# A nanobody against a DUF4488 protein, mutation by mutation

An aspartate on a short loop is the landmark of this site on a DUF4488 domain-containing protein from Pseudoalteromonas. Aromatic and aliphatic side chains line the neighbouring strands, and a small helix also contributes.

Target: MKCLVVSLLAFSSFSMANPLLGSWEFVEGKYAVDGGFVTAKAPELTSVKLITGTHFNYITQKNGEFHYAGGGKYVLTNQQFVETFSYGNIPSLLGKTMAFDYKIDGNLWHHSLTENGKLIEAEVWRKIK

Starting nanobody: QVQLQESGGGLVQPGGSLRLSCAASGTDISMDRMGWYRQAPGKERELVASIYLFDLTKYAESVEGRFTISRDNVKNTLYLQMNSLKPEDTAMYYCRDQDTDSWGQGTQVTVSS

Folding the sequences together gives this model.
């Protein structure tokens, strides 16, 4: 009897853990504008963010009405979640790439953008089972 | 080249209304941080209202409840609905796109006392 080691599946399981995989619900957001910040909070603004191994997608409602949907591909590094928009209902986003800092704290995903040391936007998402 | 062009200013009696428009070209304002500013003679330019993602808005305390900022992403146009106007609202009103660091030329609003 010959022992043949089949390694066809060896590469699929050694990938770095992706802590963002799955479904997330919007908790709150803070966005810089002239004169300070504007804020959004569930349930006035609700959103689900769906993260697969290759794609991000979100669907957002304001006061129960559809407002925004979009998605594309992403690259995850140790420090950043880098989105490139490929589809959605805002044509000016198509082809844009945005690099966000992220931090996972338990079931919370902290998602932020800083420019020149100043906060531009910060969001909190909660994992959905 | 980004251009912002305000219109809709004029002379109005106290208690009246005006709607300002800011037509944008050279950029799509739908995802931009947009705002209205005003400057009265002898005063510094001050923020009146801001709008951003999800039509989230912020207002100066002096205009909250009377003014409404909005935008039409199809027409690429920012609006300021000004109701219950007071003499203190007399100023040159400016449109700003914070993301492109662009300003309009201004439109005069005069509220006669």

All structures and binding effects described here come from computation, and none is an experimental observation. Residues are numbered sequentially along each chain, without an antibody numbering scheme.

The aspartate is target D34. In the starting model it forms a salt bridge with binder R96, hydrogen-bonds with binder Y37, S50 and Q98, and lies against binder L47. The nanobody's CDR2 loop covers the strands around target Y31, while CDR1 reaches the helix. Each mutant is compared with the reference, the best design so far, which is initially the starting nanobody. Mutations are always in the binder.

## 1. Y52H

Binder Y52, in CDR2, rests against target Y31 and V33. With histidine in its place, the mutant underperforms in silico.

The smaller ring keeps both neighbours and adds target V38, but CDR1 loses contacts with target V33, S92 and L93. Tyrosine may therefore help set how the whole nanobody sits.

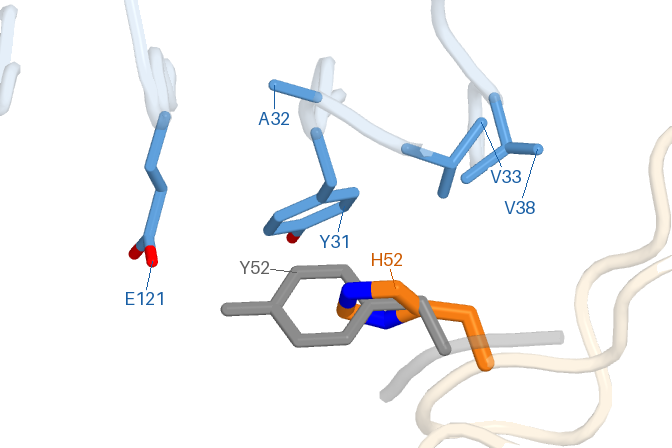
Y52H, with the old side chain in gray, the new one in orange and target residues, including Y31, V33 and V38, in blue. Here and below, any dashes link polar atoms that lie close in one sampled model; the description keeps to bonds found in a majority of the models.

## 2. L53G

Next door in CDR2, L53 touches target Y31. Changing it to glycine is expected to reduce affinity.

Glycine makes no lasting contact with the target. It removes a hydrophobic surface and probably loosens the loop as well.

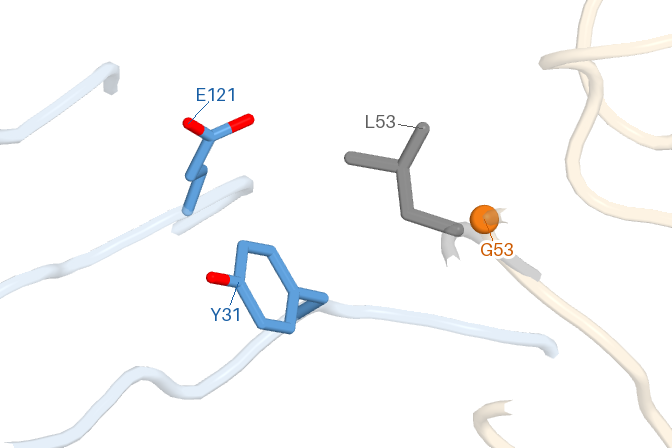
L53G beside target Y31 and E121.

## 3. Q98F

Q98 in CDR3 lies along target D34 and hydrogen-bonds to its backbone. The phenylalanine mutant is inferior by the score.

Its placement on the target is uncertain, so contacts cannot explain the result. A bulky nonpolar ring plausibly fits poorly beside a charged aspartate.

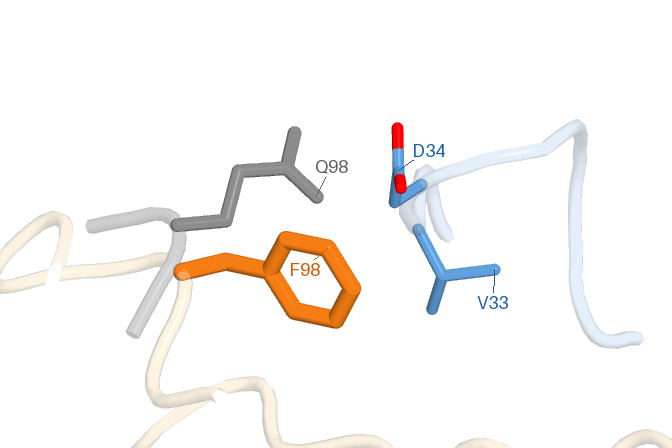
Q98F with target V33 and D34.

## 4. R33K

R33 in CDR1 leans on target V33. Lysine, which preserves the positive charge, performs about the same in silico and is not carried forward.

The lysine meets target A32 and hydrogen-bonds to its backbone, while binder M31 gains contact with target Y68. Either long, basic side chain seems to serve here.

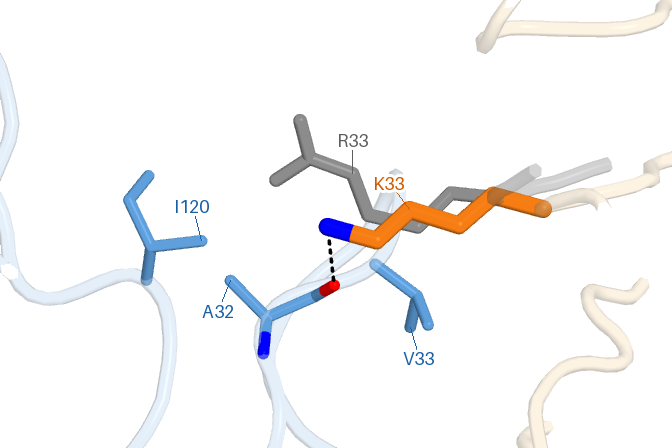
R33K near target A32, V33 and I120.

## 5. L56R

L56 in CDR2 nestles among target Y31, V38, T39 and A40. Arginine here is expected to reduce affinity sharply.

The mutant cannot be placed reliably. A long, charged side chain is probably a poor match for this largely nonpolar patch.

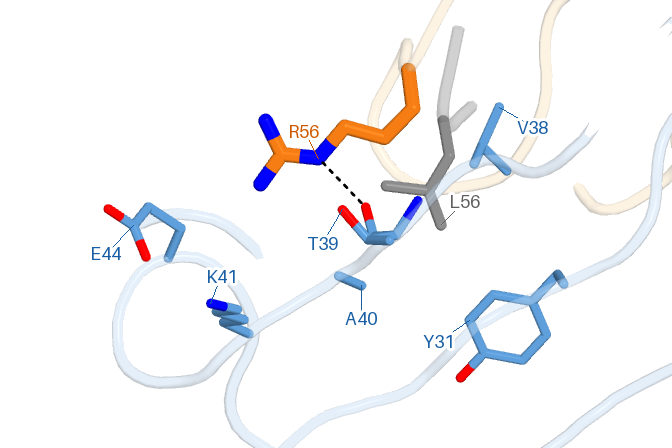
L56R with target Y31, V38, T39, A40, K41 and E44.

## 6. L56M

The same leucine, on the same patch, now becomes methionine. This mutant underperforms the reference in silico.

Methionine still reaches target Y31, V38, T39 and A40, so its partners do not explain the difference. Its flexible, unbranched chain may fill the space less snugly.

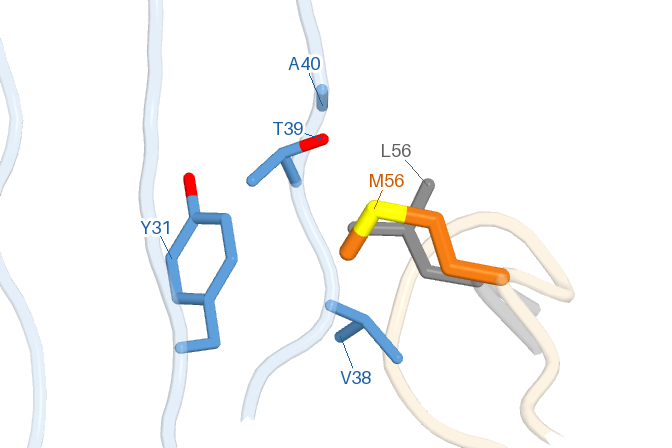
L56M among target Y31, V38, T39 and A40.

## 7. R33H and D55S

Histidine replaces R33, the CDR1 contact with target V33, and serine replaces D55 in CDR2, whose backbone hydrogen-bonds to target K62. By the score, the double mutant is far inferior.

No dependable arrangement of the complex emerges. Histidine is shorter than arginine and mostly neutral, and serine removes a negative charge, but the loss cannot be assigned to either mutation.

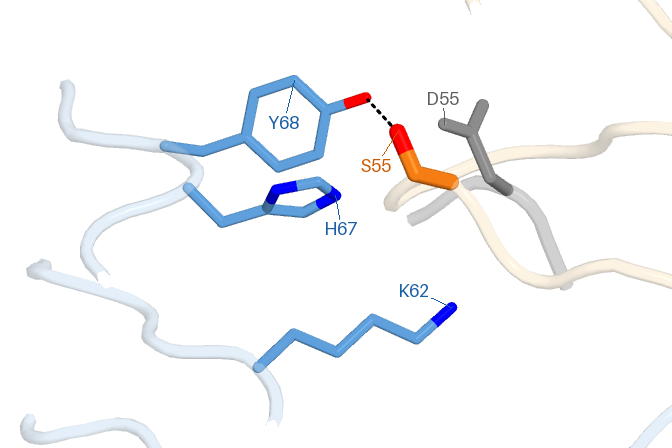
D55S beside target K62, H67 and Y68.

## 8. L56I

Binder L56, seated against target Y31 and V38 through A40, becomes its isomer isoleucine. The change is expected to reduce affinity.

The binding geometry is too uncertain to interpret. Isoleucine branches closer to the backbone, which suggests that shape matters here as well as hydrophobicity.

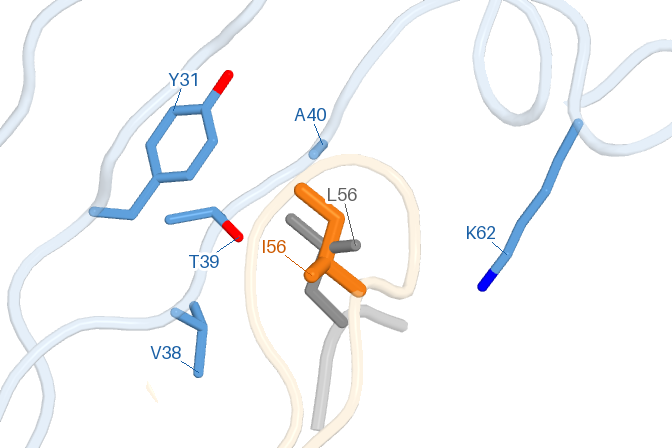
L56I with target Y31, V38, T39, A40 and K62.

## 9. L56D

Aspartate branches where leucine does, but brings a negative charge to the patch around target Y31 and V38. In silico, the mutant underperforms by a wide margin.

Again the model settles on no trustworthy placement. Stripping water from a carboxylate to press it against nonpolar groups is likely to be costly.

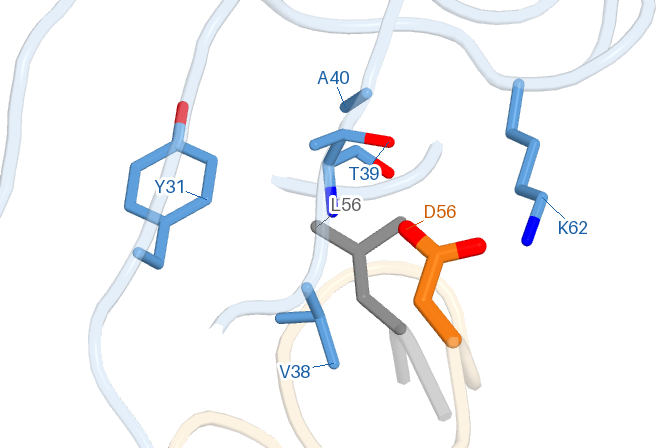
L56D and target Y31, V38, T39, A40 and K62.

## 10. R33T

Binder R33, which contacts target V33, is shortened to threonine. The result is inferior by the score.

Threonine has no stable hold on the target. Binder Y52 gains target V38, but binder M31 loses target L93, and framework Y37 loses its hydrogen bond and packing with target D34. A long side chain at this position may help keep those other contacts aligned.

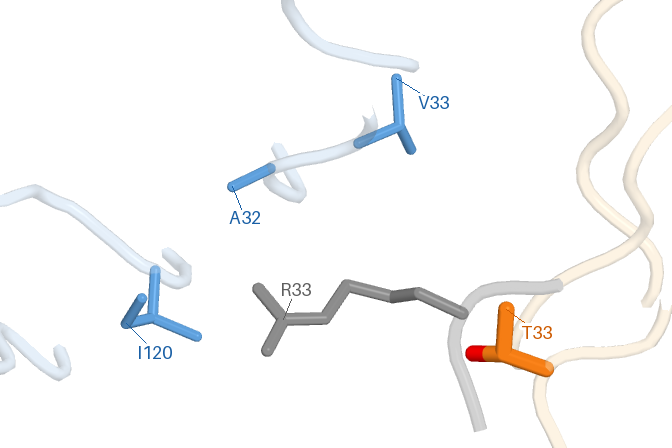
R33T near target A32, V33 and I120.

## 11. Q98D

Aspartate replaces binder Q98, a hydrogen-bond partner of the target D34 backbone. Predicted affinity is essentially unchanged, and the starting design remains the reference.

The new residue only grazes D34. Binder Y37 also loses its packing there, while binder M31 gains target Y68. The glutamine's hydrogen bond appears dispensable, or at least open to compensation.

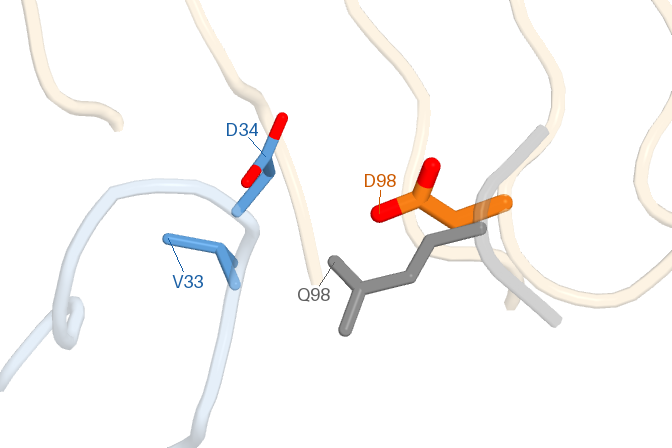
Q98D beside target V33 and D34.

## 12. Y52K

Lysine takes the place of binder Y52, whose ring meets target Y31 and V33. This mutant is markedly inferior by the score.

Its contacts cannot be read with confidence. Together with the histidine result, it suggests that this surface prefers a large, uncharged aromatic ring.

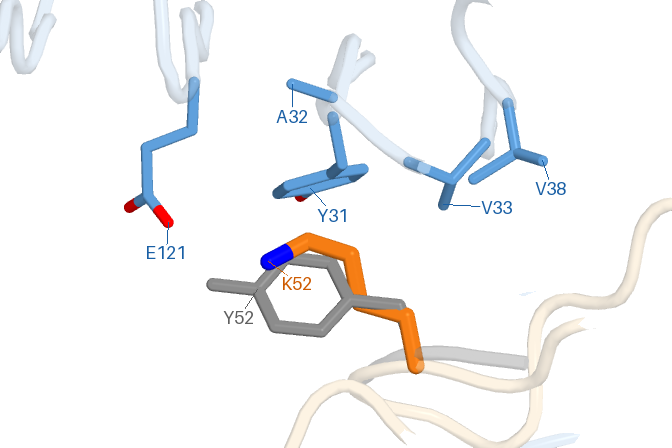
Y52K with target Y31, A32, V33, V38 and E121.

## 13. I29A and K58R

I29 in CDR1, which has no persistent target contact, becomes alanine. K58 in CDR2, which only brushes target V33 and G35 through V38, becomes arginine. The pair outperforms the reference in silico, and both mutations are carried forward.

R58 lies against target G35 and hydrogen-bonds to the backbones of target G35 and F37. Elsewhere, binder D32 gains a hydrogen bond to target S92, binder Y52 reaches target V38, and binder L53 reaches target I90. In exchange, binder D28 leaves target S92, and binder M31 leaves target I90 and L93.

Arginine's guanidinium group is well suited to bridging backbone carbonyls, which offers a plausible explanation. However, I29A may contribute by reshaping CDR1, and neither mutation is tested alone.

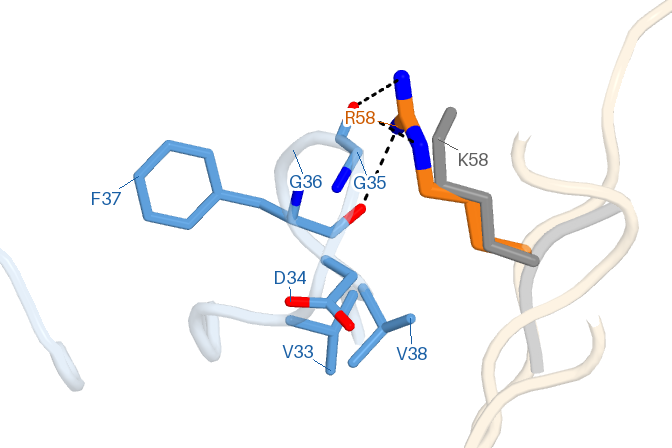
K58R along target V33 through V38, including G35 and F37.

## 14. D32L

In the new reference, D32 of CDR1 hydrogen-bonds to target S92. Leucine in its place is expected to enhance affinity, and this mutant becomes the reference.

L32 settles against target L93, while the backbone of binder S30 takes over hydrogen bonding to target S92. Binder R58 adds contact with target G36, and binder F54 loses a backbone hydrogen bond to target Y68. The likely benefit is that a nonpolar contact replaces a charge beside the helix, with the target serine still partnered.

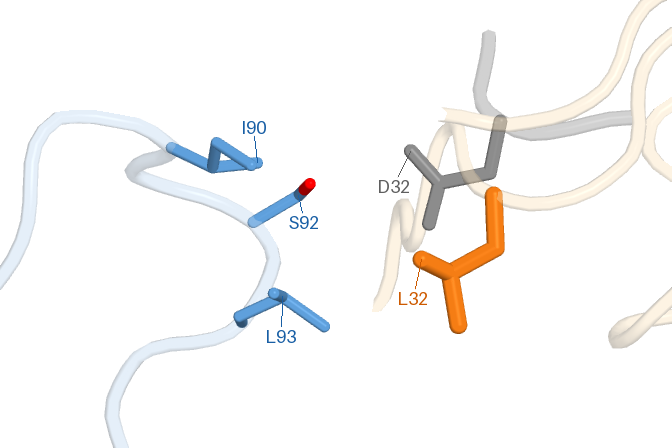
D32L beside target I90, S92 and L93.

## 15. D28E

D28 in CDR1 now makes only glancing contact with target K96. Lengthened to glutamate, it gives a mutant that is about level by the score, so the reference keeps aspartate.

Glutamate likewise just skims the lysine. The extra reach apparently creates no firm charge pairing.

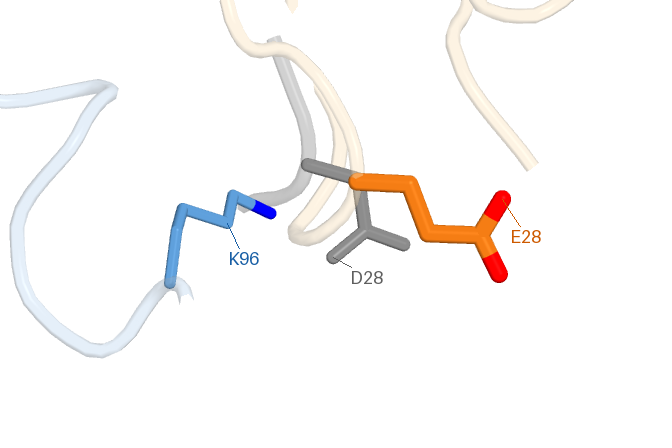
D28E with target K96.

## 16. L56T

In the current reference, binder L56 contacts target Y31, V38 and A40. The threonine mutant underperforms heavily in silico.

Threonine touches target V38, T39 and A40 but misses Y31. Binder Y52 also loses a hydrogen bond to target E121, and binder F54 loses target T60. A short, polar side chain probably underfills the patch and unsettles neighbouring CDR2 residues.

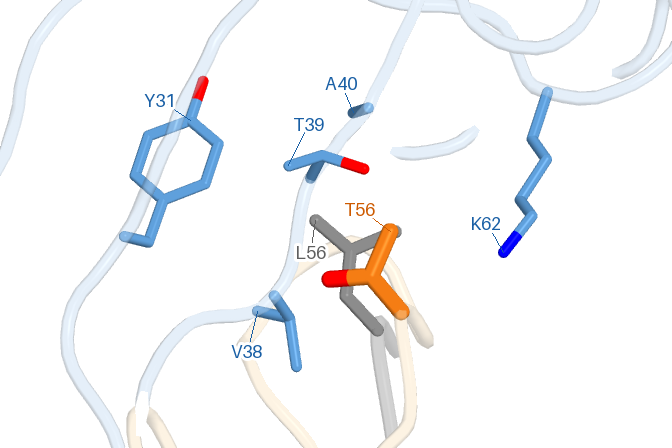
L56T among target Y31, V38, T39, A40 and K62.

## The resulting design and what the target wants

The best design carries I29A, D32L and K58R. It far outperforms the starting nanobody in silico, although its modelled interface is only moderately confident.

Final sequence: QVQLQESGGGLVQPGGSLRLSCAASGTDASMLRMGWYRQAPGKERELVASIYLFDLTRYAESVEGRFTISRDNVKNTLYLQMNSLKPEDTAMYYCRDQDTDSWGQGTQVTVSS

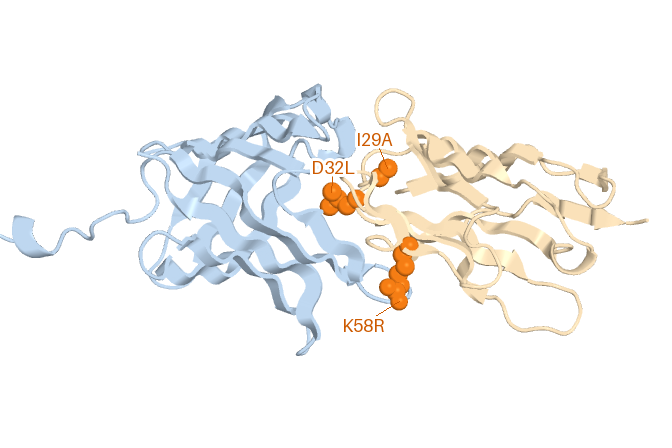
The final complex, with the target in pale blue, the binder in pale orange and side chains that differ from the start as orange spheres.

The predictions favor a closely fitted hydrophobic CDR2, with tyrosine at binder position 52 and leucines at 53 and 56. Position 56 is especially demanding: similar nonpolar residues lower predicted affinity, and charged or small polar ones lower it greatly. Binder F54 also covers the target strands, though it is never varied.

Around target D34, the final model retains binder Y37, L47, S50 and R96, likewise untested, while position 98 accepts glutamine or aspartate. The predictions also favor arginine at 58 against the target backbone, in combination with alanine at 29, along with leucine at 32 facing target L93 and a long, basic residue at 33. They argue against histidine or lysine at 52, glycine at 53, threonine at 33, phenylalanine at 98 and every tested replacement for L56.